# Interface edits in an antibody Fv against an Acinetobacter SinR family protein

The target was a SinR family protein from Acinetobacter.

Target sequence (residues cited without a prefix): MANYLISYDLIGDKDYEKLFEAIKSIANGYSRPLKSVWIIGHKGEASDIVNALSRYIDNNDKLFVTLVTKDTSWTKTLKDSTREWLKKYIWL

Starting Fv (heavy chain H: and light chain L:, each numbered sequentially): VH: QITLKESGPTLVKPTQTLTLTCTFSGFPLKKKHRSFSWIRQPPGKALEWLASIWSKGKQTYNPSLKSRLTVTKDTSKNQVVLTMTNMDPVDTATYYCARRIRARLKYWGQGTLVTVSS VL: DIQMTQSPSSLSTSVGDRVTITCRASQDVGYNDAWYQQKPGKAPKLLIYDEDDLNSGVASRFSGSGSGTDFTFTISSLQPEDVATYFCQQYENYRFTFGQGTKLEIK

Predicted structure:
């Protein structure tokens, strides 16, 4: 089990609700610190996440996935619930 | 330029079936992203969502009205059609169609007032 | 089903005043909140989507914020052309729910 950052640029007018549902469905716990950024727990590798999500984006959309470590920081302007989730699941 | 226009009867008798057509034009070059919603507003009252038809043809309905509603899409005519059965005077409202982009209602038709009375 | 409870139902204030309208969702809808302006006899106009993004062509005096369940719409300095009814909307899970509306008037 590891934590991953998922980031995207969604350029098209596609209905991306299926992308968001897919992110939630593959996650073992998730947070959405930014509108374009999710952090999820996942048993597989980053490439498994990219493969699982690729069908929900258009060919001009961009998807990036990387491992998250305890050396993670944020500004106090994130929502309170997001900051508490990150402290609990990323720092501890 | 994207335009939407509602057409159909403006007067309907109780128990009759209402059929409204939304005709659209001027949307982005890609046709595959055509998702639409029907919303109504009784005079002086709040907006009420009725139904949506999504780009892949999925239909979603307001649960309280689902048994009375059908939404369909005719891509050859650039039209979305709403059918509402068993009309009643409480259904008197302005009916809007709207183009849905990323789950939000960005472009709206001018609306058509439908009066239900005997 | 997700309910949106909007307050106040009406508001009368002066040109130049700060206006605040709130909506509470019955469950967490994330960023999936939008705000519409409707003038008499006209279709609603989208002002704010995804909680705090301004729709193109919308004046910067309009803003939004939220917590996933509690959303706020603000006009920083009321202008005469802002007299309208305002609606919030959630769009989580393929369904739409509107708030009851807030009728904004100038004293």
């Amino acid at each position: 089990m590891a934590n991953y950052l998922i980031s995207y640029d969604l350029i098209g007018d596609k209905d991306y609700e299926k992308l968001f549902e897919a992110i939630k469905s593959i996650a073992n716990g998730y947070s959405r610190p930014l509108k374009s950024v999710w952090i999820i727990g996942h048993k597989g590798e980053a490439s498994d996440i990219v493969n699982a999500l690729s069908r929900y984006i258009d060919n001009n959309d961009k998807l990036f996935v990387t491992l998250v470590t305890k050396d993670t920081s944020w500004t106090k302007t994130l929502k309170d619930s997001t900051r508490e989730w990150l402290k609990k699941y990323i720092w501890l | 330029q994207i335009t939407l226009k509602e057409s159909g009867p403006t007067l309907v008798k109780p128990t009759q079936t209402l059929t409204l057509t939304c005709t659209f034009s001027g949307f982005p070059l890609k046709k595959k992203h055509r998702s639409f919603s029907w919303i109504r507003q009784p005079p002086g009252k709040a907006l009420e969502w009725l139904a949506s038809i999504w780009s892949k043809g999925k239909q979603t309905y307001n649960p309280s009205l689902k048994s009375r509603l059908t939404v369909t899409k005719d891509t050859s005519k650039n039209q979305v059609v709403l059918t509402m059965t068993n009309m009643d005077p409480v259904d008197t409202a302005t009916y809007y169609c709207a183009r849905r982009i990323r789950a939000r209602l960005k472009y709206w038709g001018q609306g058509t007032l439908v009066t239900v009375s005997s | 089903d997700i309910q949106m409870t909007q307050s106040p139902s009406s508001l009368s204030t002066s040109v130049g005043d700060r206006v605040t309208i709130t909506c509470r969702a019955s469950q967490d809808v994330g960023y999936n909140d939008a705000w519409y302006q409707q003038k008499p006899g006209k279709a609603p106009k989208l002002l704010i989507y995804d909680e705090d993004d301004l729709n193109s062509g919308v004046a910067s005096r309009f803003s939004g914020s939220g917590s996933g369940t509690d959303f706020t719409f603000t006009i920083s300095s009321l202008q005469p052309e802002d007299v309208a009814t305002y609606f919030c909307q959630q769009y989580e899970n393929y369904r739409f729910t509107f708030g009851q509306g807030t009728k904004l008037e100038i004293k």

All structures and outcomes described here were computed by prediction, and none was measured in an assay.

## The heavy-chain CDR3 loop

The first variant combined H:R102I with H:A103R, and predicted binding moved downward from that of the starting Fv, the initial working design. H:R102 had hydrogen-bonded to the backbone of L10 and G12 and rested against L10 and Y16, while H:A103 only grazed D15 and E17. The variant could not be placed reliably on the target. Isoleucine cannot donate side-chain hydrogen bonds, and arginine may have crowded the alanine's site, but the two effects were not separated.

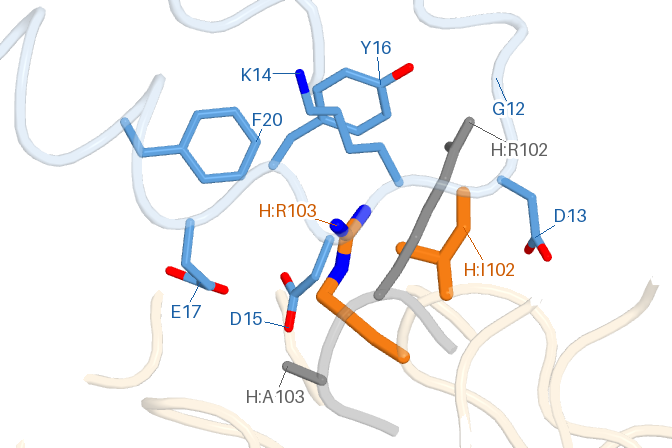
H:R102I and H:A103R near G12 through E17 and F20, with old side chains in gray, new ones in orange and target residues in blue. Only one of the repeated predictions is pictured each time, with dashes for its possible hydrogen bonds; only those that persist from model to model count as bonds in the text.

Pairing H:R102L with the light-chain CDR3 edit L:E92W gave a predicted regression from the working design. No dependable binding geometry emerged. Leucine removed the arginine's hydrogen-bond donors, and tryptophan removed the charge with which L:E92 had formed a salt bridge to K24 on a target helix. Either loss could have been responsible.

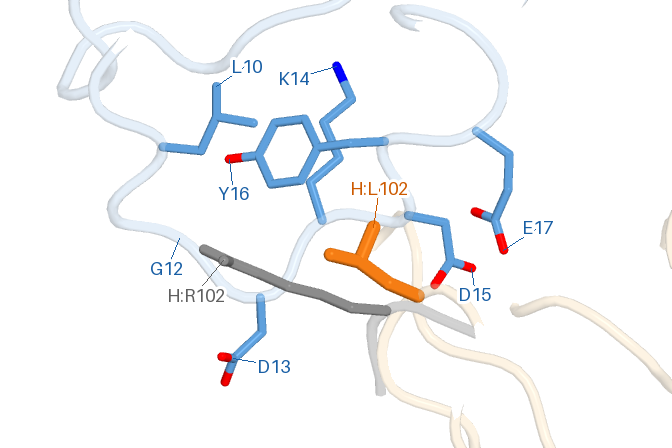
H:R102L laid onto the earlier design's pose, beside L10 and G12 through E17.

For H:R102W alone, the computed verdict was destabilizing for binding. The position of the Fv became uncertain, this time through a single edit. Tryptophan offers ample packing surface, so bulk appeared insufficient here. Arginine's flexible reach and positive charge probably suited this target loop, with its backbone carbonyls and nearby aspartates, better than a rigid ring did.

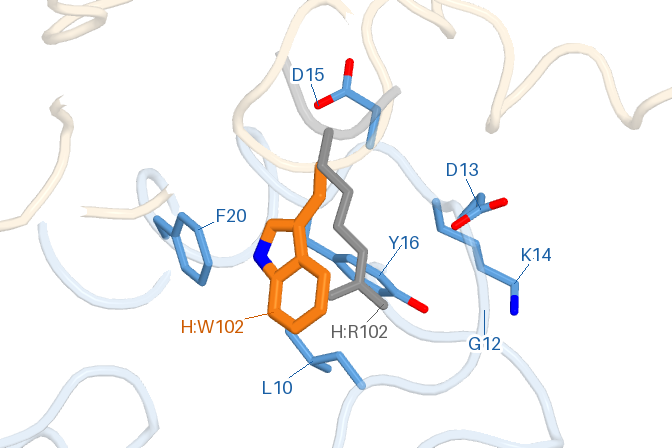
H:R102W with target residues L10, G12 through Y16, and F20.

## The light chain at R32 through K35

Judged against the working design, L:Y31Q with L:D52Y conferred diminished predicted binding. In CDR1, L:Y31 had lain against R32, L34, K35 and K79 and hydrogen-bonded to the R32 backbone. In CDR2, L:D52 had formed a salt bridge with K35. The variant gave no trustworthy complex, and because it removed an aromatic ring and a negative charge together, neither loss could be singled out.

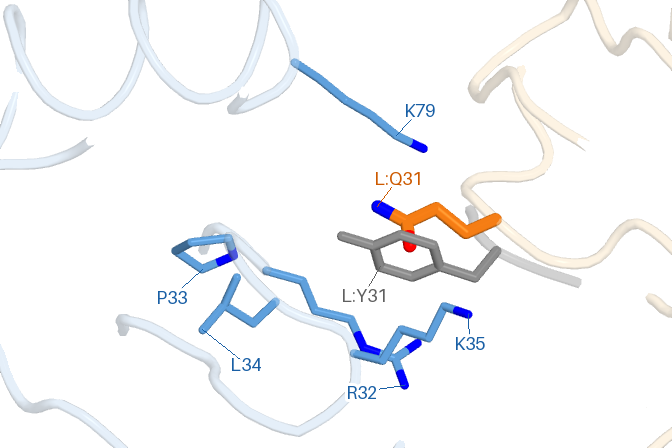
L:Y31Q superimposed on the earlier design's pose, with R32, P33, L34, K35 and K79.

## The heavy-chain CDR1 and CDR2 loops

With H:K32R and H:K56E introduced, binding was expected to stay about level with the working design. H:K32 had lacked a stable partner, whereas the arginine formed a salt bridge with target D58. H:K56 had sat near the like-charged K18, and the glutamate packed against that lysine without a salt bridge. Elsewhere, the L:G30 backbone gained a hydrogen bond to K79, while H:R102 lost its packing against L10 and Y16. Gains and losses may have cancelled, and neither edit was kept.

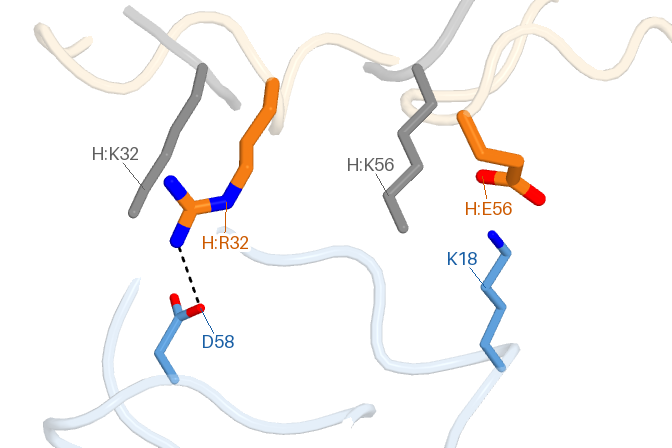
H:K32R and H:K56E with target residues K18 and D58.

The CDR1 edit H:S35N moved predicted binding in neither direction. Asparagine hydrogen-bonded to D15 as serine had, suggesting that either small polar side chain could serve this carboxylate. H:R102 lost its packing against L10 at no evident net cost. The working design retained serine.

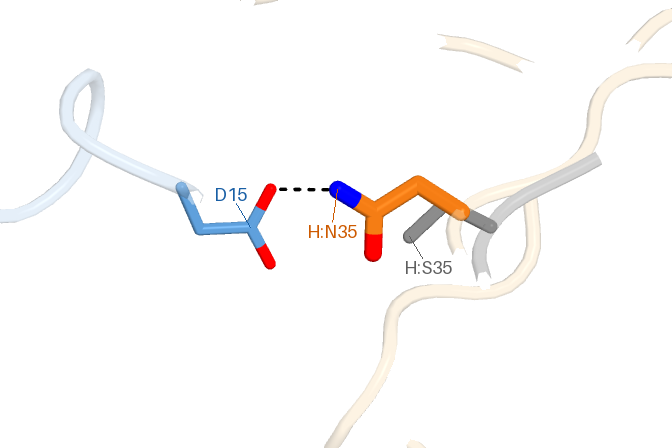
H:S35N beside target residue D15.

## Contacts across both variable domains

L:Y94N, in the light-chain CDR3, was modelled as a step back from the working design. The tyrosine had rested on E17 and E21, one helical turn apart, and without it the Fv found no well-defined placement. Asparagine was probably too short and polar to cover that stretch of helix as a ring could.

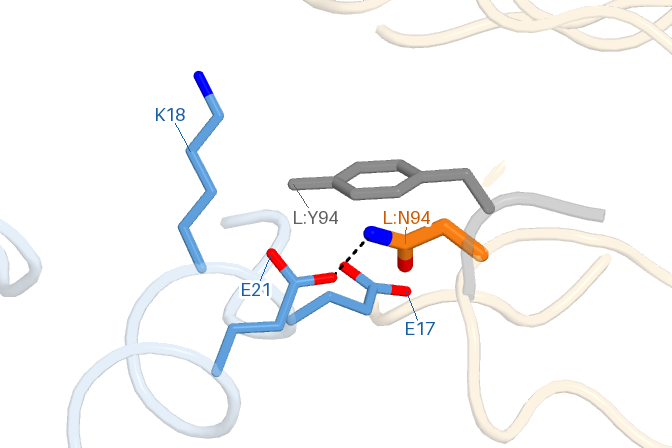
L:Y94N with target residues E17, K18 and E21.

The next variant carried H:H33S and L:D53Y, a combination predicted to destabilize binding. H:H33 in the heavy-chain CDR1 had leaned on K14, and L:D53 in the light-chain CDR2 had supplied a second salt bridge to K35. The new complex was too uncertain for its contacts to be read. Reduced packing, lost charge pairing or both could have accounted for the decline.

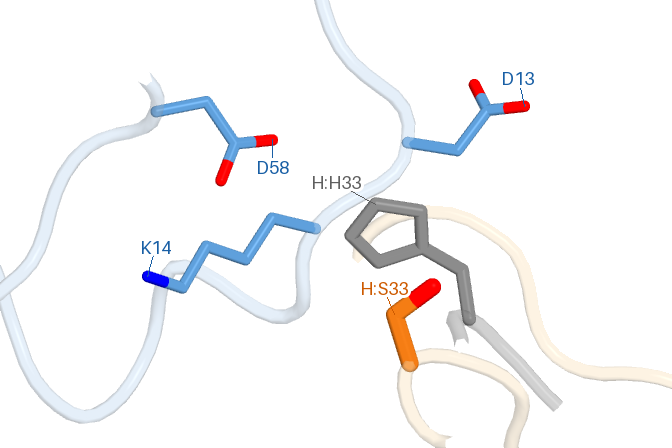
H:H33S laid onto the earlier design's pose, near target residues D13, K14 and D58.

Relative to the working design, L:Y31I with L:Y94F weakened computed binding. No reliable arrangement was obtained. Isoleucine kept hydrophobic character at L:31 but lacked the flat ring and hydroxyl of the tyrosine that had met R32, L34, K35 and K79. Phenylalanine preserved the ring that had covered E17 and E21, making it the chemically milder edit, although this variant could not apportion the loss.

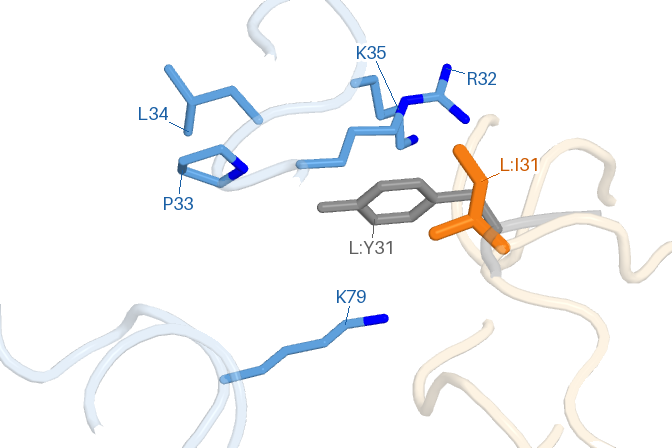
L:Y31I overlaid on the earlier design's pose, with R32 through K35 and K79.

Once H:R102H and H:A103N were introduced, binding was expected to decrease relative to the working design. The prediction again failed to settle on a complex. Histidine is shorter than arginine and mostly uncharged, so it may not have reached the L10 and G12 backbone. Asparagine also added bulk near D15 and E17, with an unknown share in the result.

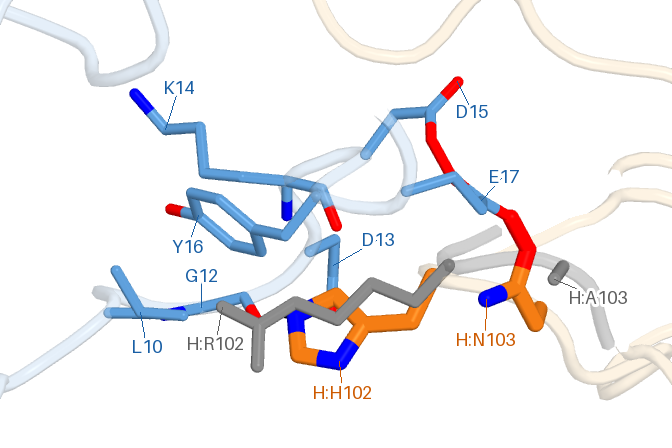
H:R102H and H:A103N beside L10 and G12 through E17.

The single edit L:Y31D sent predicted binding downward. It left the Fv without a credible placement and tied that loss to this one position. A short carboxylate might seem suited to the nearby R32, K35 and K79, but the site appeared to prefer a ring lying against their long side chains and L34. That reading also fitted the glutamine and isoleucine variants.

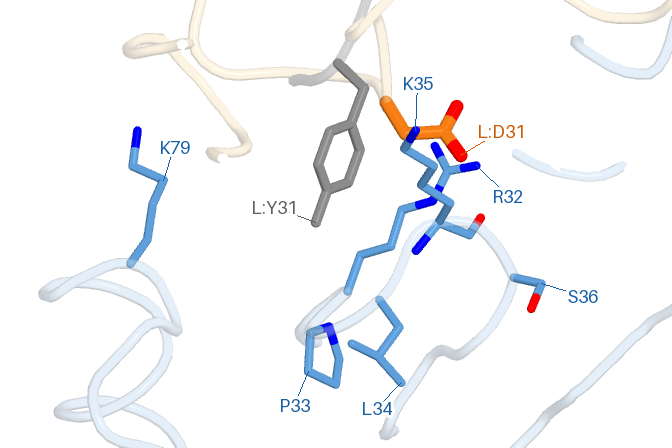
L:Y31D with target residues R32 through S36 and K79.

## The loops facing D15, E17 and K18

H:K58D together with L:Y94F was a predicted improvement on the working design, which until then had remained the starting Fv. In CDR2, H:K58 had made no persistent contact, whereas the aspartate formed a salt bridge with K18. L:F94 kept the packing against E17 and E21 and extended it to K18.

Other contacts shifted as well. H:W54 gained packing against K18, H:S55 hydrogen-bonded to D15 and the H:A103 backbone to E17, while H:H33 and H:I101 lost their packing against K14 and D13, respectively. Fuller engagement of K18 was a plausible explanation, although neither edit was tested alone. Both were carried forward.

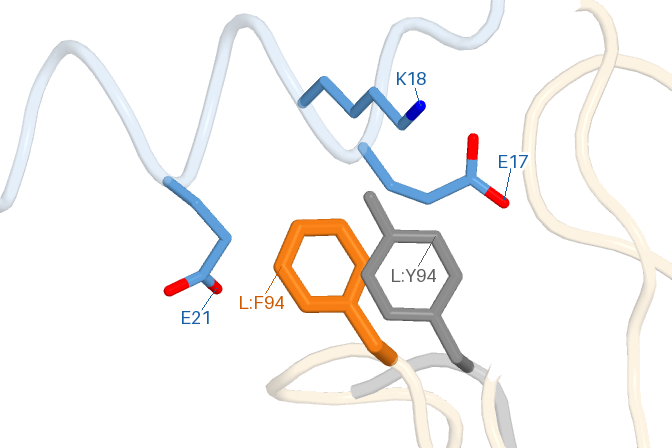
L:Y94F with target residues E17, K18 and E21.

For the heavy-chain CDR3 pair H:R100K and H:A103G, the modelled effect on binding was stabilizing. In the working design H:R100 had formed a salt bridge only with E17, whereas the lysine bridged both D15 and E17 and packed against the latter. Glycine gave up the alanine's packing against E17, and the backbone hydrogen bond at that position switched from E17 to D15.

H:H33 also gained a backbone-to-backbone hydrogen bond with D15 and settled against Y56 and I57. H:W54 lost packing against D15 and E17, and the H:S55 backbone lost a bond to D15. The smaller residues may have let the loops reseat around this acidic patch, but their contributions could not be separated. Both edits entered the working design.

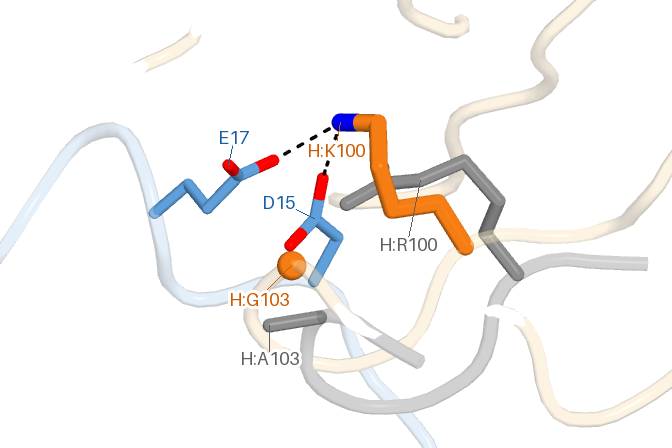
H:R100K and H:A103G beside target residues D15 and E17.

## The heavy-chain CDR3 and the light-chain contacts with lysines

Compared with the updated working design, H:R102E with L:E92T reduced predicted binding. H:R102 had hydrogen-bonded to the L10 backbone and packed against L10, Y16 and F20. Glutamate kept the aromatic contacts and the main-chain bond to D15, and added a bond to the Y16 backbone, but it lost L10 and placed a negative charge near D15.

Threonine at L:92 lost both the salt bridge and the backbone hydrogen bond to K24. Poorer charge matching at either site probably outweighed the gains, which included a bond from the L:F94 backbone to E17. The edits were dropped.

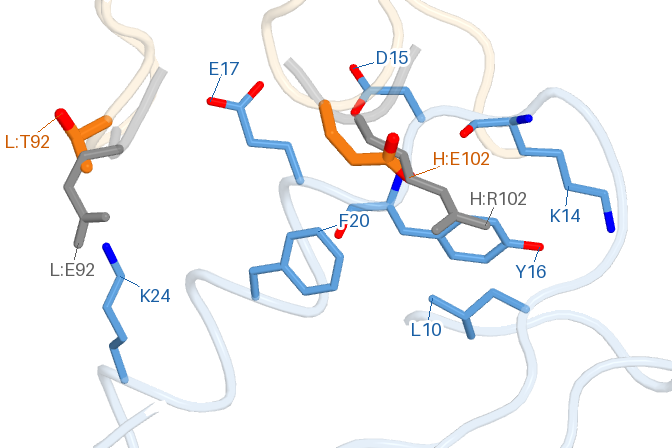
H:R102E and L:E92T with L10, K14 through E17, F20 and K24.

With H:R102F and L:D53N in place, binding was expected to fall far below that of the working design. Phenylalanine still lay against Y16 and F20 and kept the main-chain bond to D15, but both contacts with L10 disappeared. At L:53, the salt bridge to K35 became a hydrogen bond from a neutral amide. Removing two charges that complemented the target may explain the large drop, though the share of each was unresolved. Neither edit was kept.

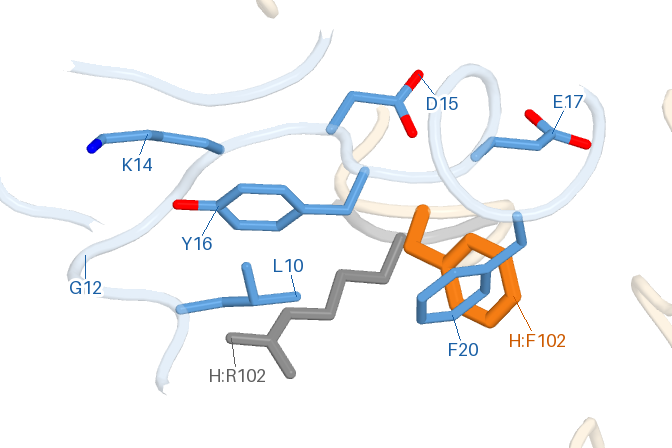
H:R102F near L10, G12, K14 through E17, and F20.

For L:G30N in CDR1, the direction of predicted binding was downward. Glycine had only brushed K79, and asparagine made similarly marginal contact with K79 and target Y30, so the local contacts explained little. The framework residue L:G66 did lose its backbone hydrogen bond to K79, possibly because the added side chain shifted its neighbours. Glycine was retained.

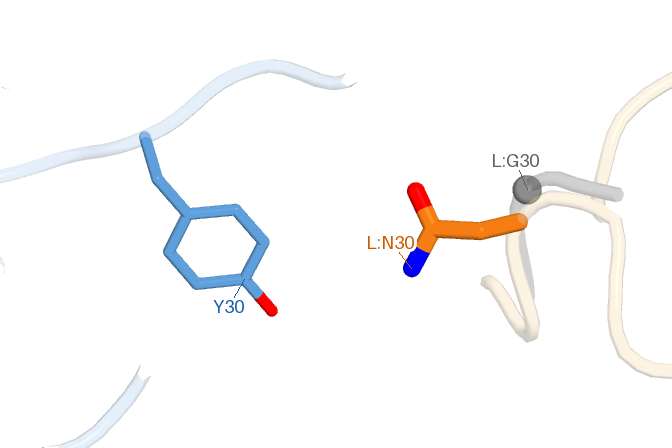
L:G30N beside target residue Y30.

## The heavy-chain CDR2 at K18

H:W54Y with H:T60Y produced essentially no predicted change from the working design. Tyrosine at H:54 lay against K18 as tryptophan had, and exchanged a hydrogen bond to D15 for one to E17. At H:60, where threonine had no lasting contact, tyrosine only skimmed K18. One polar aromatic apparently substituted for another while the added ring contributed little, and the working design stayed as it was.

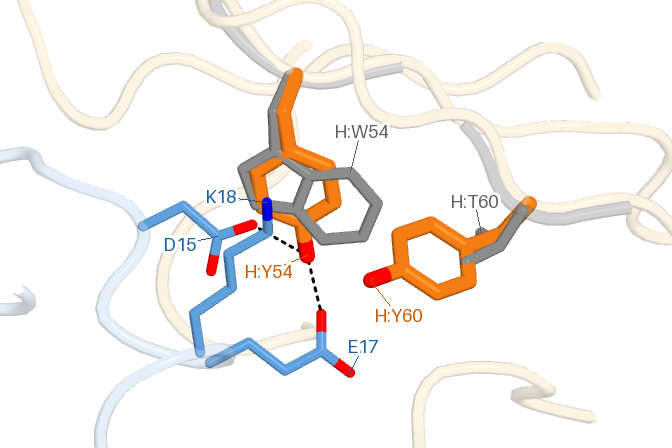
H:W54Y and H:T60Y with target residues D15, E17 and K18.

The single edit H:K56D was computed to stabilize binding. The lysine had held no steady contact in the working design, whereas aspartate formed a salt bridge with K18, joining H:D58 on the same target side chain. The gain belonged to this edit and probably reflected better charge matching. The earlier glutamate at this position had formed no such bridge, but it was longer, accompanied H:K32R and sat in a different background, so the two acids were not directly compared. H:K56D was kept.

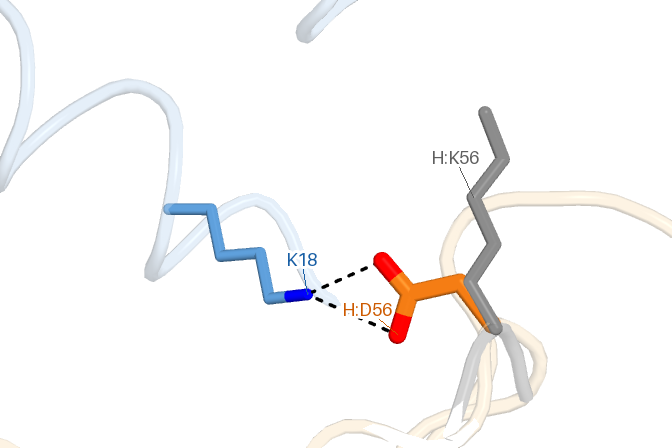
H:K56D beside target residue K18.

## The complete interface

The best design carried H:K56D, H:K58D, H:R100K, H:A103G and L:Y94F. Its predicted binding was far better than that of the starting Fv, and its interface was modelled with confidence.

Final Fv sequence: VH: QITLKESGPTLVKPTQTLTLTCTFSGFPLKKKHRSFSWIRQPPGKALEWLASIWSDGDQTYNPSLKSRLTVTKDTSKNQVVLTMTNMDPVDTATYYCARKIRGRLKYWGQGTLVTVSS VL: DIQMTQSPSSLSTSVGDRVTITCRASQDVGYNDAWYQQKPGKAPKLLIYDEDDLNSGVASRFSGSGSGTDFTFTISSLQPEDVATYFCQQYENFRFTFGQGTKLEIK

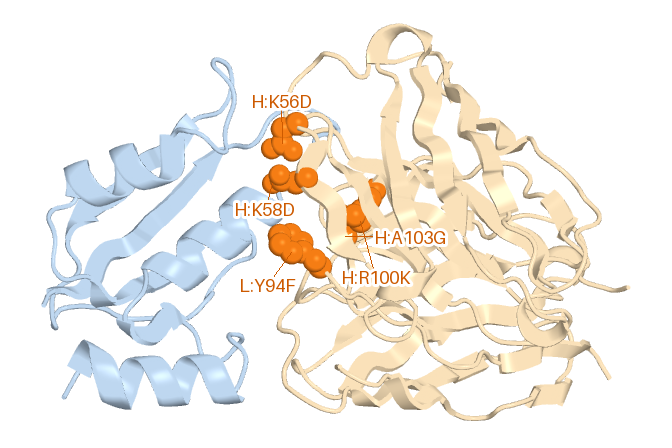
The whole final complex, with the target in pale blue, the binder in pale orange and side chains that differ from the start as orange spheres.

The predictions favored a binder that matched the target's charges patch by patch. Target lysines were best met by acids: H:D56 and H:D58 at K18, L:D52 and L:D53 at K35, and L:E92 at K24. The untested L:E51 paired similarly with K79. The acidic D13, D15 and E17 were met by bases and hydrogen-bond donors, notably H:K100 (introduced with glycine at H:103), the untested H:K106, and serine or asparagine at H:35.

Arginine was preferred at H:102, beside D15 and Y16. Every variant replacing it fared worse, although only tryptophan was tested alone. Its bonds to the L10 and G12 backbone were absent from the final model, so its charge and reach may have mattered more than any one contact.

Aromatic rings were favored over the target's long charged side chains: tyrosine at L:31 against R32, K35 and K79 as well as L34, phenylalanine at L:94 across E17, K18 and E21, and tryptophan or tyrosine at H:54 against K18. The predictions argued against removing the rings at L:31 and L:94, replacing H:R102, or putting asparagine in place of L:G30. On the less direct evidence of paired edits, they also disfavored neutralizing the acids that faced K35 and K24.